# Fitting a minibinder to a staphylococcal ORF6C domain-containing protein

How does a small helical protein grip a surface that mixes positive charge with aromatic rings? This site on an ORF6C domain-containing protein from Staphylococcus presents lysines and an arginine alongside tyrosines and a histidine. Each offers both polar groups and a surface to pack against, so a binder must balance charge pairing, hydrogen bonding and shape.

Target sequence: IESVKADVIDLKDNQKLDAGEYGLVTKTIHQRVAYIRQIHGLPNSKEVNKPLYKNINNDVNTMAGIKTRTQLRQKHFNDVMEIITNWFPSQSTMYVIRQLEMDFEEGNE

Starting binder, 66 residues: QSKFEKDVIFAVKKIEEVKEKARGSPVLAALGREDANLMIEELGYLADSPKEKAMVKMLKELAKEI

Predicted complex (target, then binder):
Amino acid sequence: IESVKADVIDLKDNQKLDAGEYGLVTKTIHQRVAYIRQIHGLPNSKEVNKPLYKNINNDVNTMAGIKTRTQLRQKHFNDVMEIITNWFPSQSTMYVIRQLEMDFEEGNE
Amino acid sequence: QSKFEKDVIFAVKKIEEVKEKARGSPVLAALGREDANLMIEELGYLADSPKEKAMVKMLKELAKEI
Repeated sequence: IESVKADVIDLKDNQKLDAGEYGLVTKTIHQRVAYIRQIHGLPNSKEVNKPLYKNINNDVNTMAGIKTRTQLRQKHFNDVMEIITNWFPSQSTMYVIRQLEMDFEEGNE
Repeated sequence: QSKFEKDVIFAVKKIEEVKEKARGSPVLAALGREDANLMIEELGYLADSPKEKAMVKMLKELAKEI
């Protein structure tokens, strides 16, 4: 009974995410990036989104120990969701975004 | 094969799986289309080269078939 229980846990941990779980990861990333834009008053533009999406994708993959999202397994799911929901852009990403903010402010007058 | 290309190949497989599973079910088709569009939007922000942008355009066309 103990060996069967351990085998079932191993199978579950190494299963690929199902379509719903994969979709939830993607949706949560969209929601997090939108939240970051909101708290910094940033526009929903390609120029702002591109560095944000590149940064969050790199951070998730690095922290999960994977190279591509296709490598996500059941054992990563809860950790990845926690990473996304607590994510903030890197200092270098924010520096790039702040340069865009300065450009927008020049247009106010 | 780049990381972007691997993600695109995966997206193609997922779109085709959704299309097959949603046959005859408008509800499953609508849910699958929403998921596919979110995945494609993210890849659109990651795409840099003209080749990568063309791959995203191809994914958008595939998702219309759902």

All structures and binding changes described here are computational predictions, unconfirmed by measurement. Each variant makes one replacement in the parent, the best design so far, and is compared with it.

## 1. E42K

Q: What does E42K, a charge reversal in the binder's helix 2, do?

A: Computed binding goes down sharply. In the parent, E42 rests against target Y53, hydrogen-bonds to target N57 and forms a salt bridge with target R69. The variant cannot be placed reliably on the target, plausibly because lysine removes the carboxylate and brings a positive charge toward the arginine.

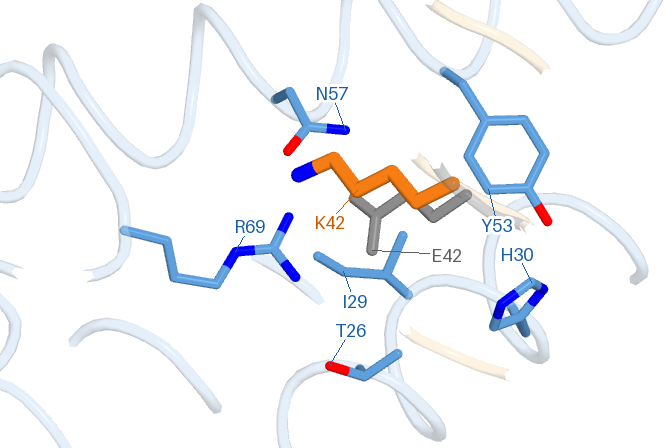
E42K is overlaid on the parent's pose, with the old side chain gray, the new one orange and target residues, including Y53, N57 and R69, blue. The close-ups each come from a single predicted structure, whose polar contacts are dashed; the discussion ignores those that don't recur across predictions.

## 2. L46H

Q: How does L46H, at the end of helix 2, fare?

A: It is predicted to weaken binding greatly. Binder L46 lies against target Y53 and K54, and with histidine no dependable bound arrangement emerges. A polar ring probably suits the tyrosine and the lysine's hydrocarbon stem less well than leucine does.

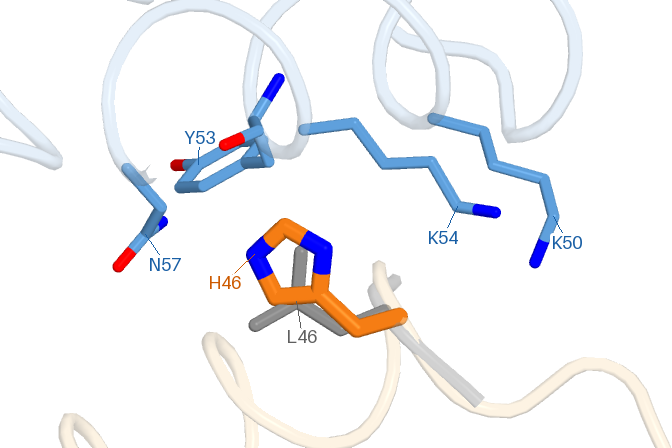
L46H is overlaid on the parent's pose beside target K50, Y53 and K54.

## 3. Y45I

Q: What follows when Y45I trades a ring for a branched chain in helix 2?

A: The replacement is predicted to destabilize the complex. Binder Y45 contacts target K46, N49 and Y53, hydrogen-bonding to N49 and, through backbone, to target K50. The variant's placement is uncertain, but isoleucine may be too short to cover the same surface.

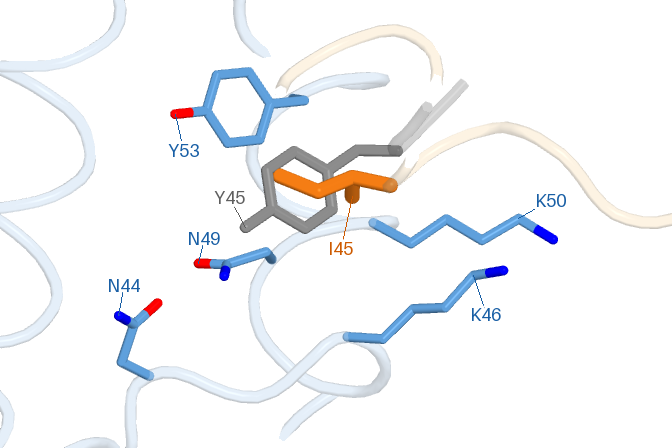
Y45I is shown with target K46, N49, K50 and Y53.

## 4. L46F

Q: What happens when L46F puts phenylalanine at the end of helix 2?

A: Computed binding goes up, and this variant becomes the parent. F46 keeps leucine's contacts with target Y53 and K54 and also reaches target K50, suggesting that a broad, nonpolar ring fits well among the tyrosine and lysine stems.

Elsewhere, binder E34 gains a salt bridge with target K27, binder Y45 meets target K50, and binder A47 gains a backbone hydrogen bond to target K46. Binder K3 loses its contact with target K67, while target H30 loses its packing with binder E41 and its backbone hydrogen bond with binder L38.

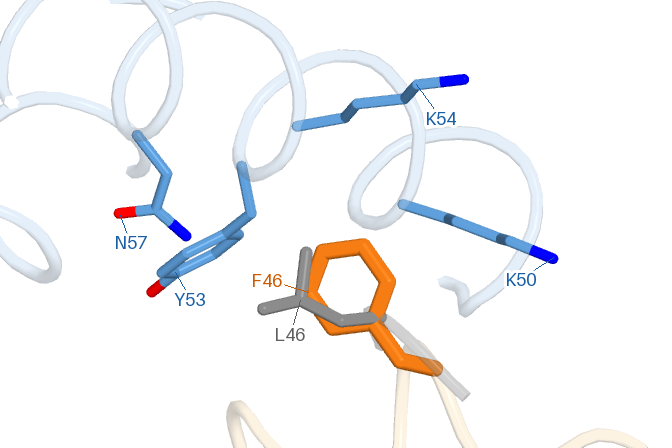
L46F is shown with target K50, Y53 and K54.

## 5. E41I

Q: What is the effect of E41I, which makes an acidic position in helix 2 hydrophobic?

A: It is predicted to diminish binding. E41 only grazes target H30, whereas isoleucine packs against it, and binder L38 regains its backbone hydrogen bond to that histidine. However, binder Y45 loses contact with target K50. The added packing may not repay the loss of negative charge near a basic surface.

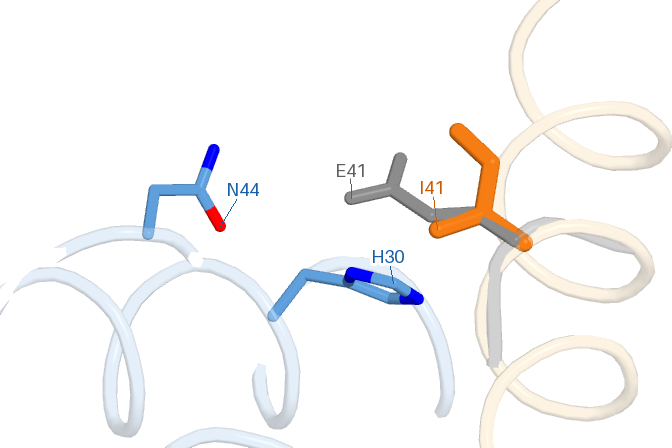
E41I appears beside target H30 and N44.

## 6. L38F

Q: How does the complex respond to L38F, in the middle of helix 2?

A: Computed binding is essentially unchanged, so the parent stays. Both leucine and phenylalanine sit against target K27 and H30. Binder K14 picks up a contact with target A19, but the larger ring itself finds no new partner.

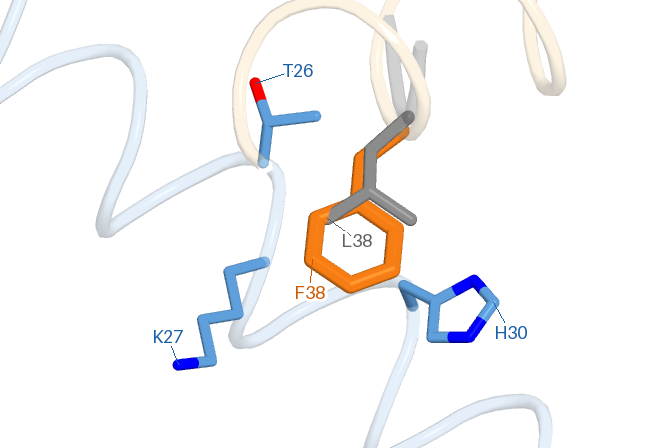
L38F appears beside target T26, K27 and H30.

## 7. E41L

Q: What does leucine do in helix 2 in the variant E41L?

A: Computed binding goes down. Like glutamate, leucine hardly reaches target H30. Binder K14 gains contact with target A19, while binder Y45 again loses target K50. Both hydrophobic replacements remove a charge, so E41 may contribute through longer-range attraction to the target.

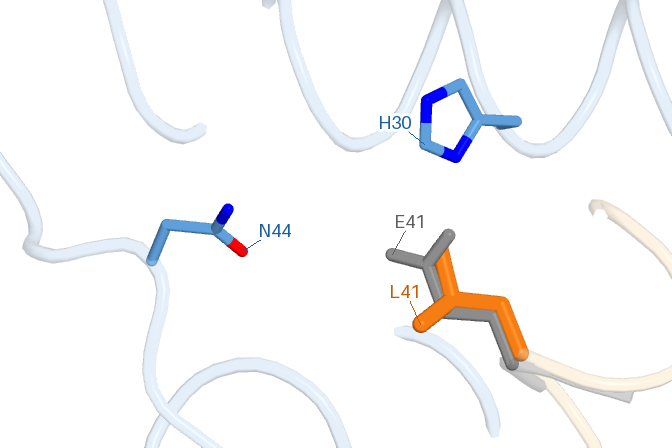
E41L is drawn with target H30 and N44.

## 8. F46M

Q: How does F46M, a flexible chain in place of the ring ending helix 2, compare?

A: It is predicted to weaken binding. Methionine keeps target Y53 and K54 but gives up K50. The contacts that binder E34, Y45 and A47 gained in variant 4 also disappear, although binder K3 now meets target K67 and T68 and binder L38 recovers its backbone hydrogen bond to target H30. This near reversal suggests that the ring supports the wider arrangement.

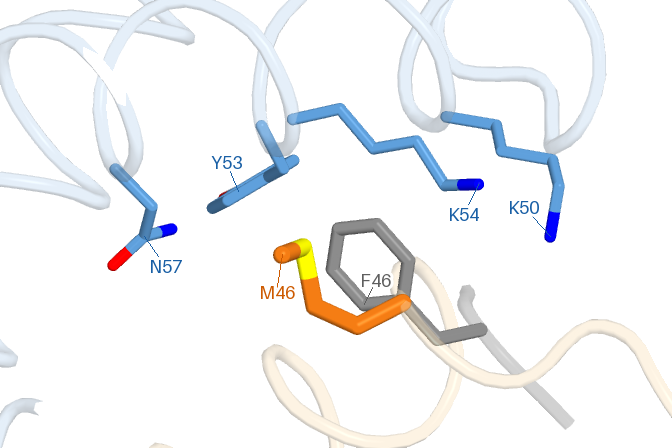
F46M is drawn with target K50, Y53 and K54.

## 9. E42A

Q: What happens when E42A trims a helix 2 side chain to a methyl group?

A: The replacement is predicted to destabilize the complex severely, and no trustworthy bound structure results. Alanine cannot reproduce glutamate's hydrogen bond to target N57 or its salt bridge with target R69. Since alanine is neutral, repulsion alone is unlikely to explain variant 1.

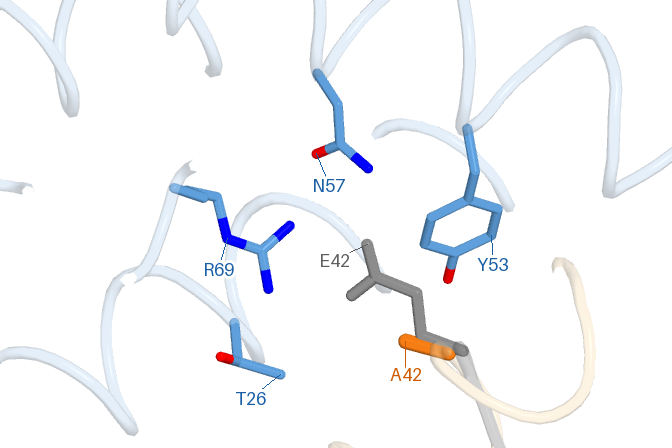
E42A is overlaid on the parent's pose near target Y53, N57 and R69.

## 10. K53W

Q: What comes of K53W, a lysine-to-tryptophan replacement in the binder's helix 3?

A: Computed binding goes down steeply. Binder K53 has no consistent contact with the target, yet the variant has no reliable docked position. Contacts do not explain this, though an effect on the binder's own fold is possible.

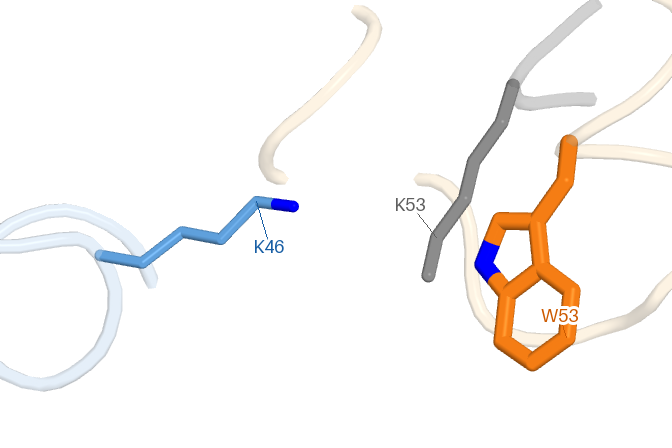
Binder K53W is shown with target K46.

## 11. K14Y

Q: What comes of K14Y, a lysine-to-tyrosine replacement in helix 1?

A: It is predicted to boost binding greatly, and it joins L46F in the parent. K14 only brushes target L17 and A19. Tyrosine packs against target A19 and Y22 and hydrogen-bonds to the A19 backbone, so a ring with a polar tip appears to suit this patch.

Binder E17 also gains packing against target A19 and a hydrogen bond to its backbone, and binder D35 forms a salt bridge with target K27. These contacts may supply part of the benefit.

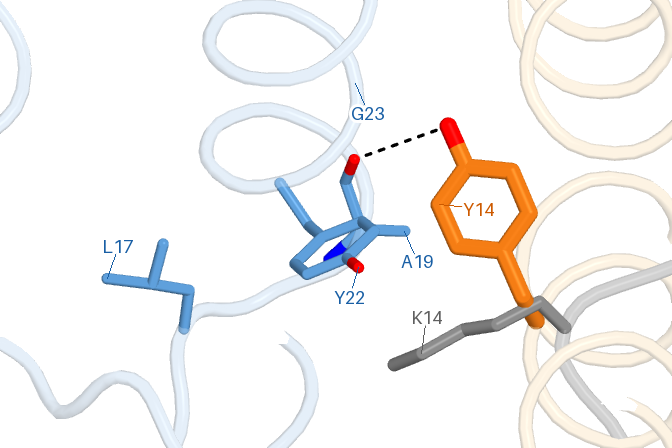
K14Y is shown with target L17, A19, Y22 and G23.

## 12. K3T

Q: How does K3T, near the start of helix 1, fare?

A: It is predicted to diminish binding sharply. Lysine only skims target T68, while threonine packs against it, so the contacts do not account for the drop. Threonine's lower preference for helices is one possible cause.

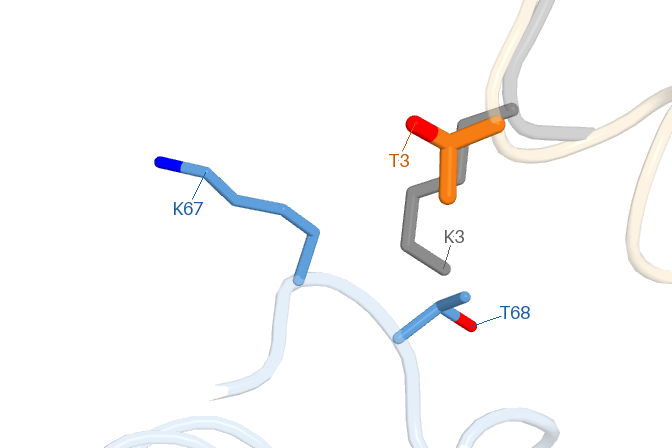
K3T appears beside target K67 and T68.

## 13. K3G

Q: What does K3G, which removes that side chain entirely, do?

A: Computed binding goes down by a wide margin. The parent's K3 makes only a glancing contact with target T68, yet the glycine variant cannot be positioned with confidence. Glycine and threonine both favor helices less than lysine does, which hints at a structural role.

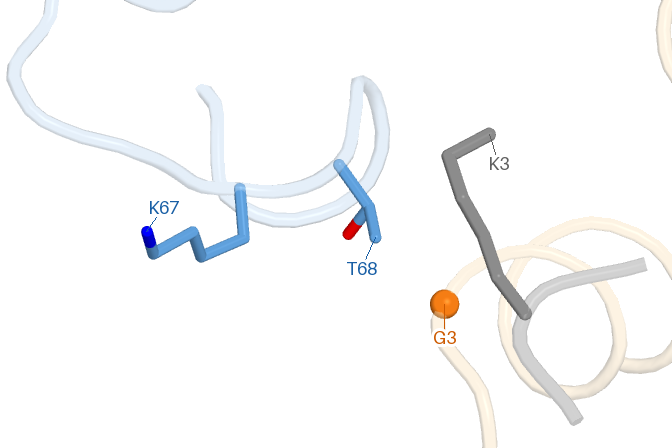
K3G appears beside target K67 and T68.

## 14. E42Y

Q: What is the effect of E42Y, which adds a tyrosine to helix 2?

A: It is predicted to weaken binding drastically, leaving the bound geometry unresolved. Tyrosine could in principle pack against target Y53 and hydrogen-bond to target N57, as glutamate does. It probably fails because it is bulkier and has no charge to pair with target R69.

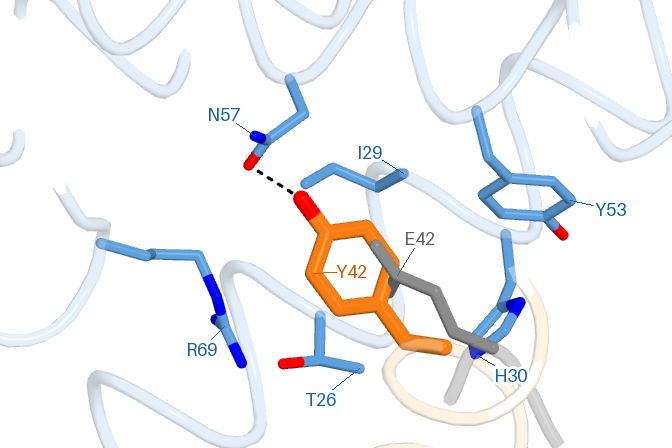
E42Y is drawn with target H30, Y53, N57 and R69.

## 15. Y45F

Q: What happens when Y45F removes a hydroxyl from helix 2?

A: Computed binding holds about level, and the parent keeps Y45. Phenylalanine still lies against target N49, K50 and Y53, but loses the contact with target K46 and the hydrogen bond to N49. Taken with Y45I, this suggests that the ring matters more than its hydroxyl.

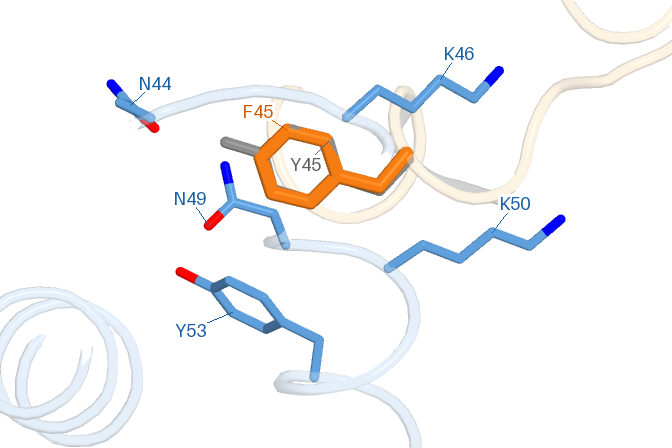
Y45F is drawn with target K46, N49, K50 and Y53.

## 16. E42V

Q: How does E42V, a small branched replacement in helix 2, compare?

A: It is predicted to destabilize the complex greatly, and the model settles on no reliable placement. Valine might offer packing to target Y53, but cannot replace the polar bonds to target N57 and R69. Every replacement tried here removes the carboxylate, the likely common cause.

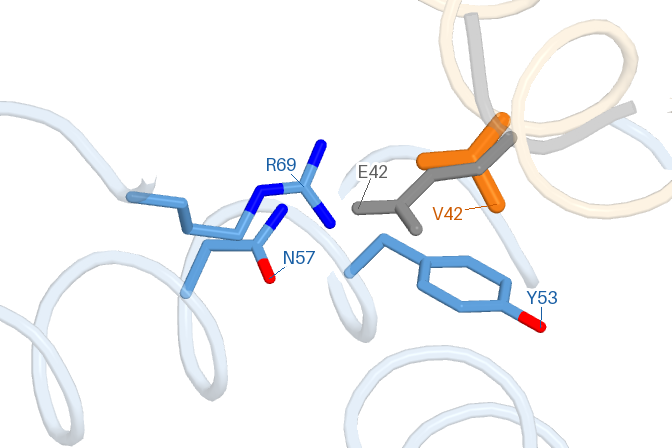
E42V is shown with target Y53, N57 and R69.

## The resulting design

The best design is variant 11, which carries L46F and K14Y. Together, these replacements are predicted to strengthen binding greatly over the start.

Final sequence: QSKFEKDVIFAVKYIEEVKEKARGSPVLAALGREDANLMIEELGYFADSPKEKAMVKMLKELAKEI

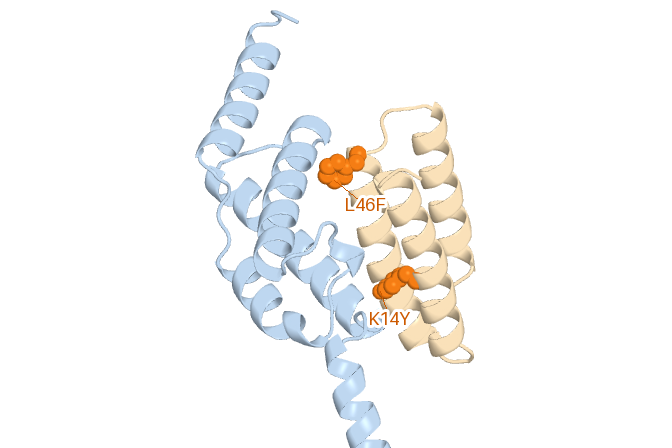
The whole final complex shows the target in pale blue and the binder in pale orange, with the K14Y and L46F side chains as orange spheres.

## What this target wants from a binder

The predictions favor glutamate at binder position 42, facing target N57 and R69, supported by aromatic packing. They prefer phenylalanine at 46 against target K50, Y53 and K54, either tyrosine or phenylalanine at 45, and tyrosine at 14 against target A19 and Y22. Position 38 accepts leucine or phenylalanine.

In the modelled interface, binder E34 and D35 pair with target K27, binder D48 pairs with target K46 and K50, and binder F10 and M39 rest on target Y22, although none of these positions is varied here.

The predictions disfavor losing the carboxylate at binder position 42, and placing isoleucine or leucine at 41, isoleucine at 45, or histidine or methionine at 46. They also favor keeping binder K3 and K53: a residue with little target contact is not necessarily free to change.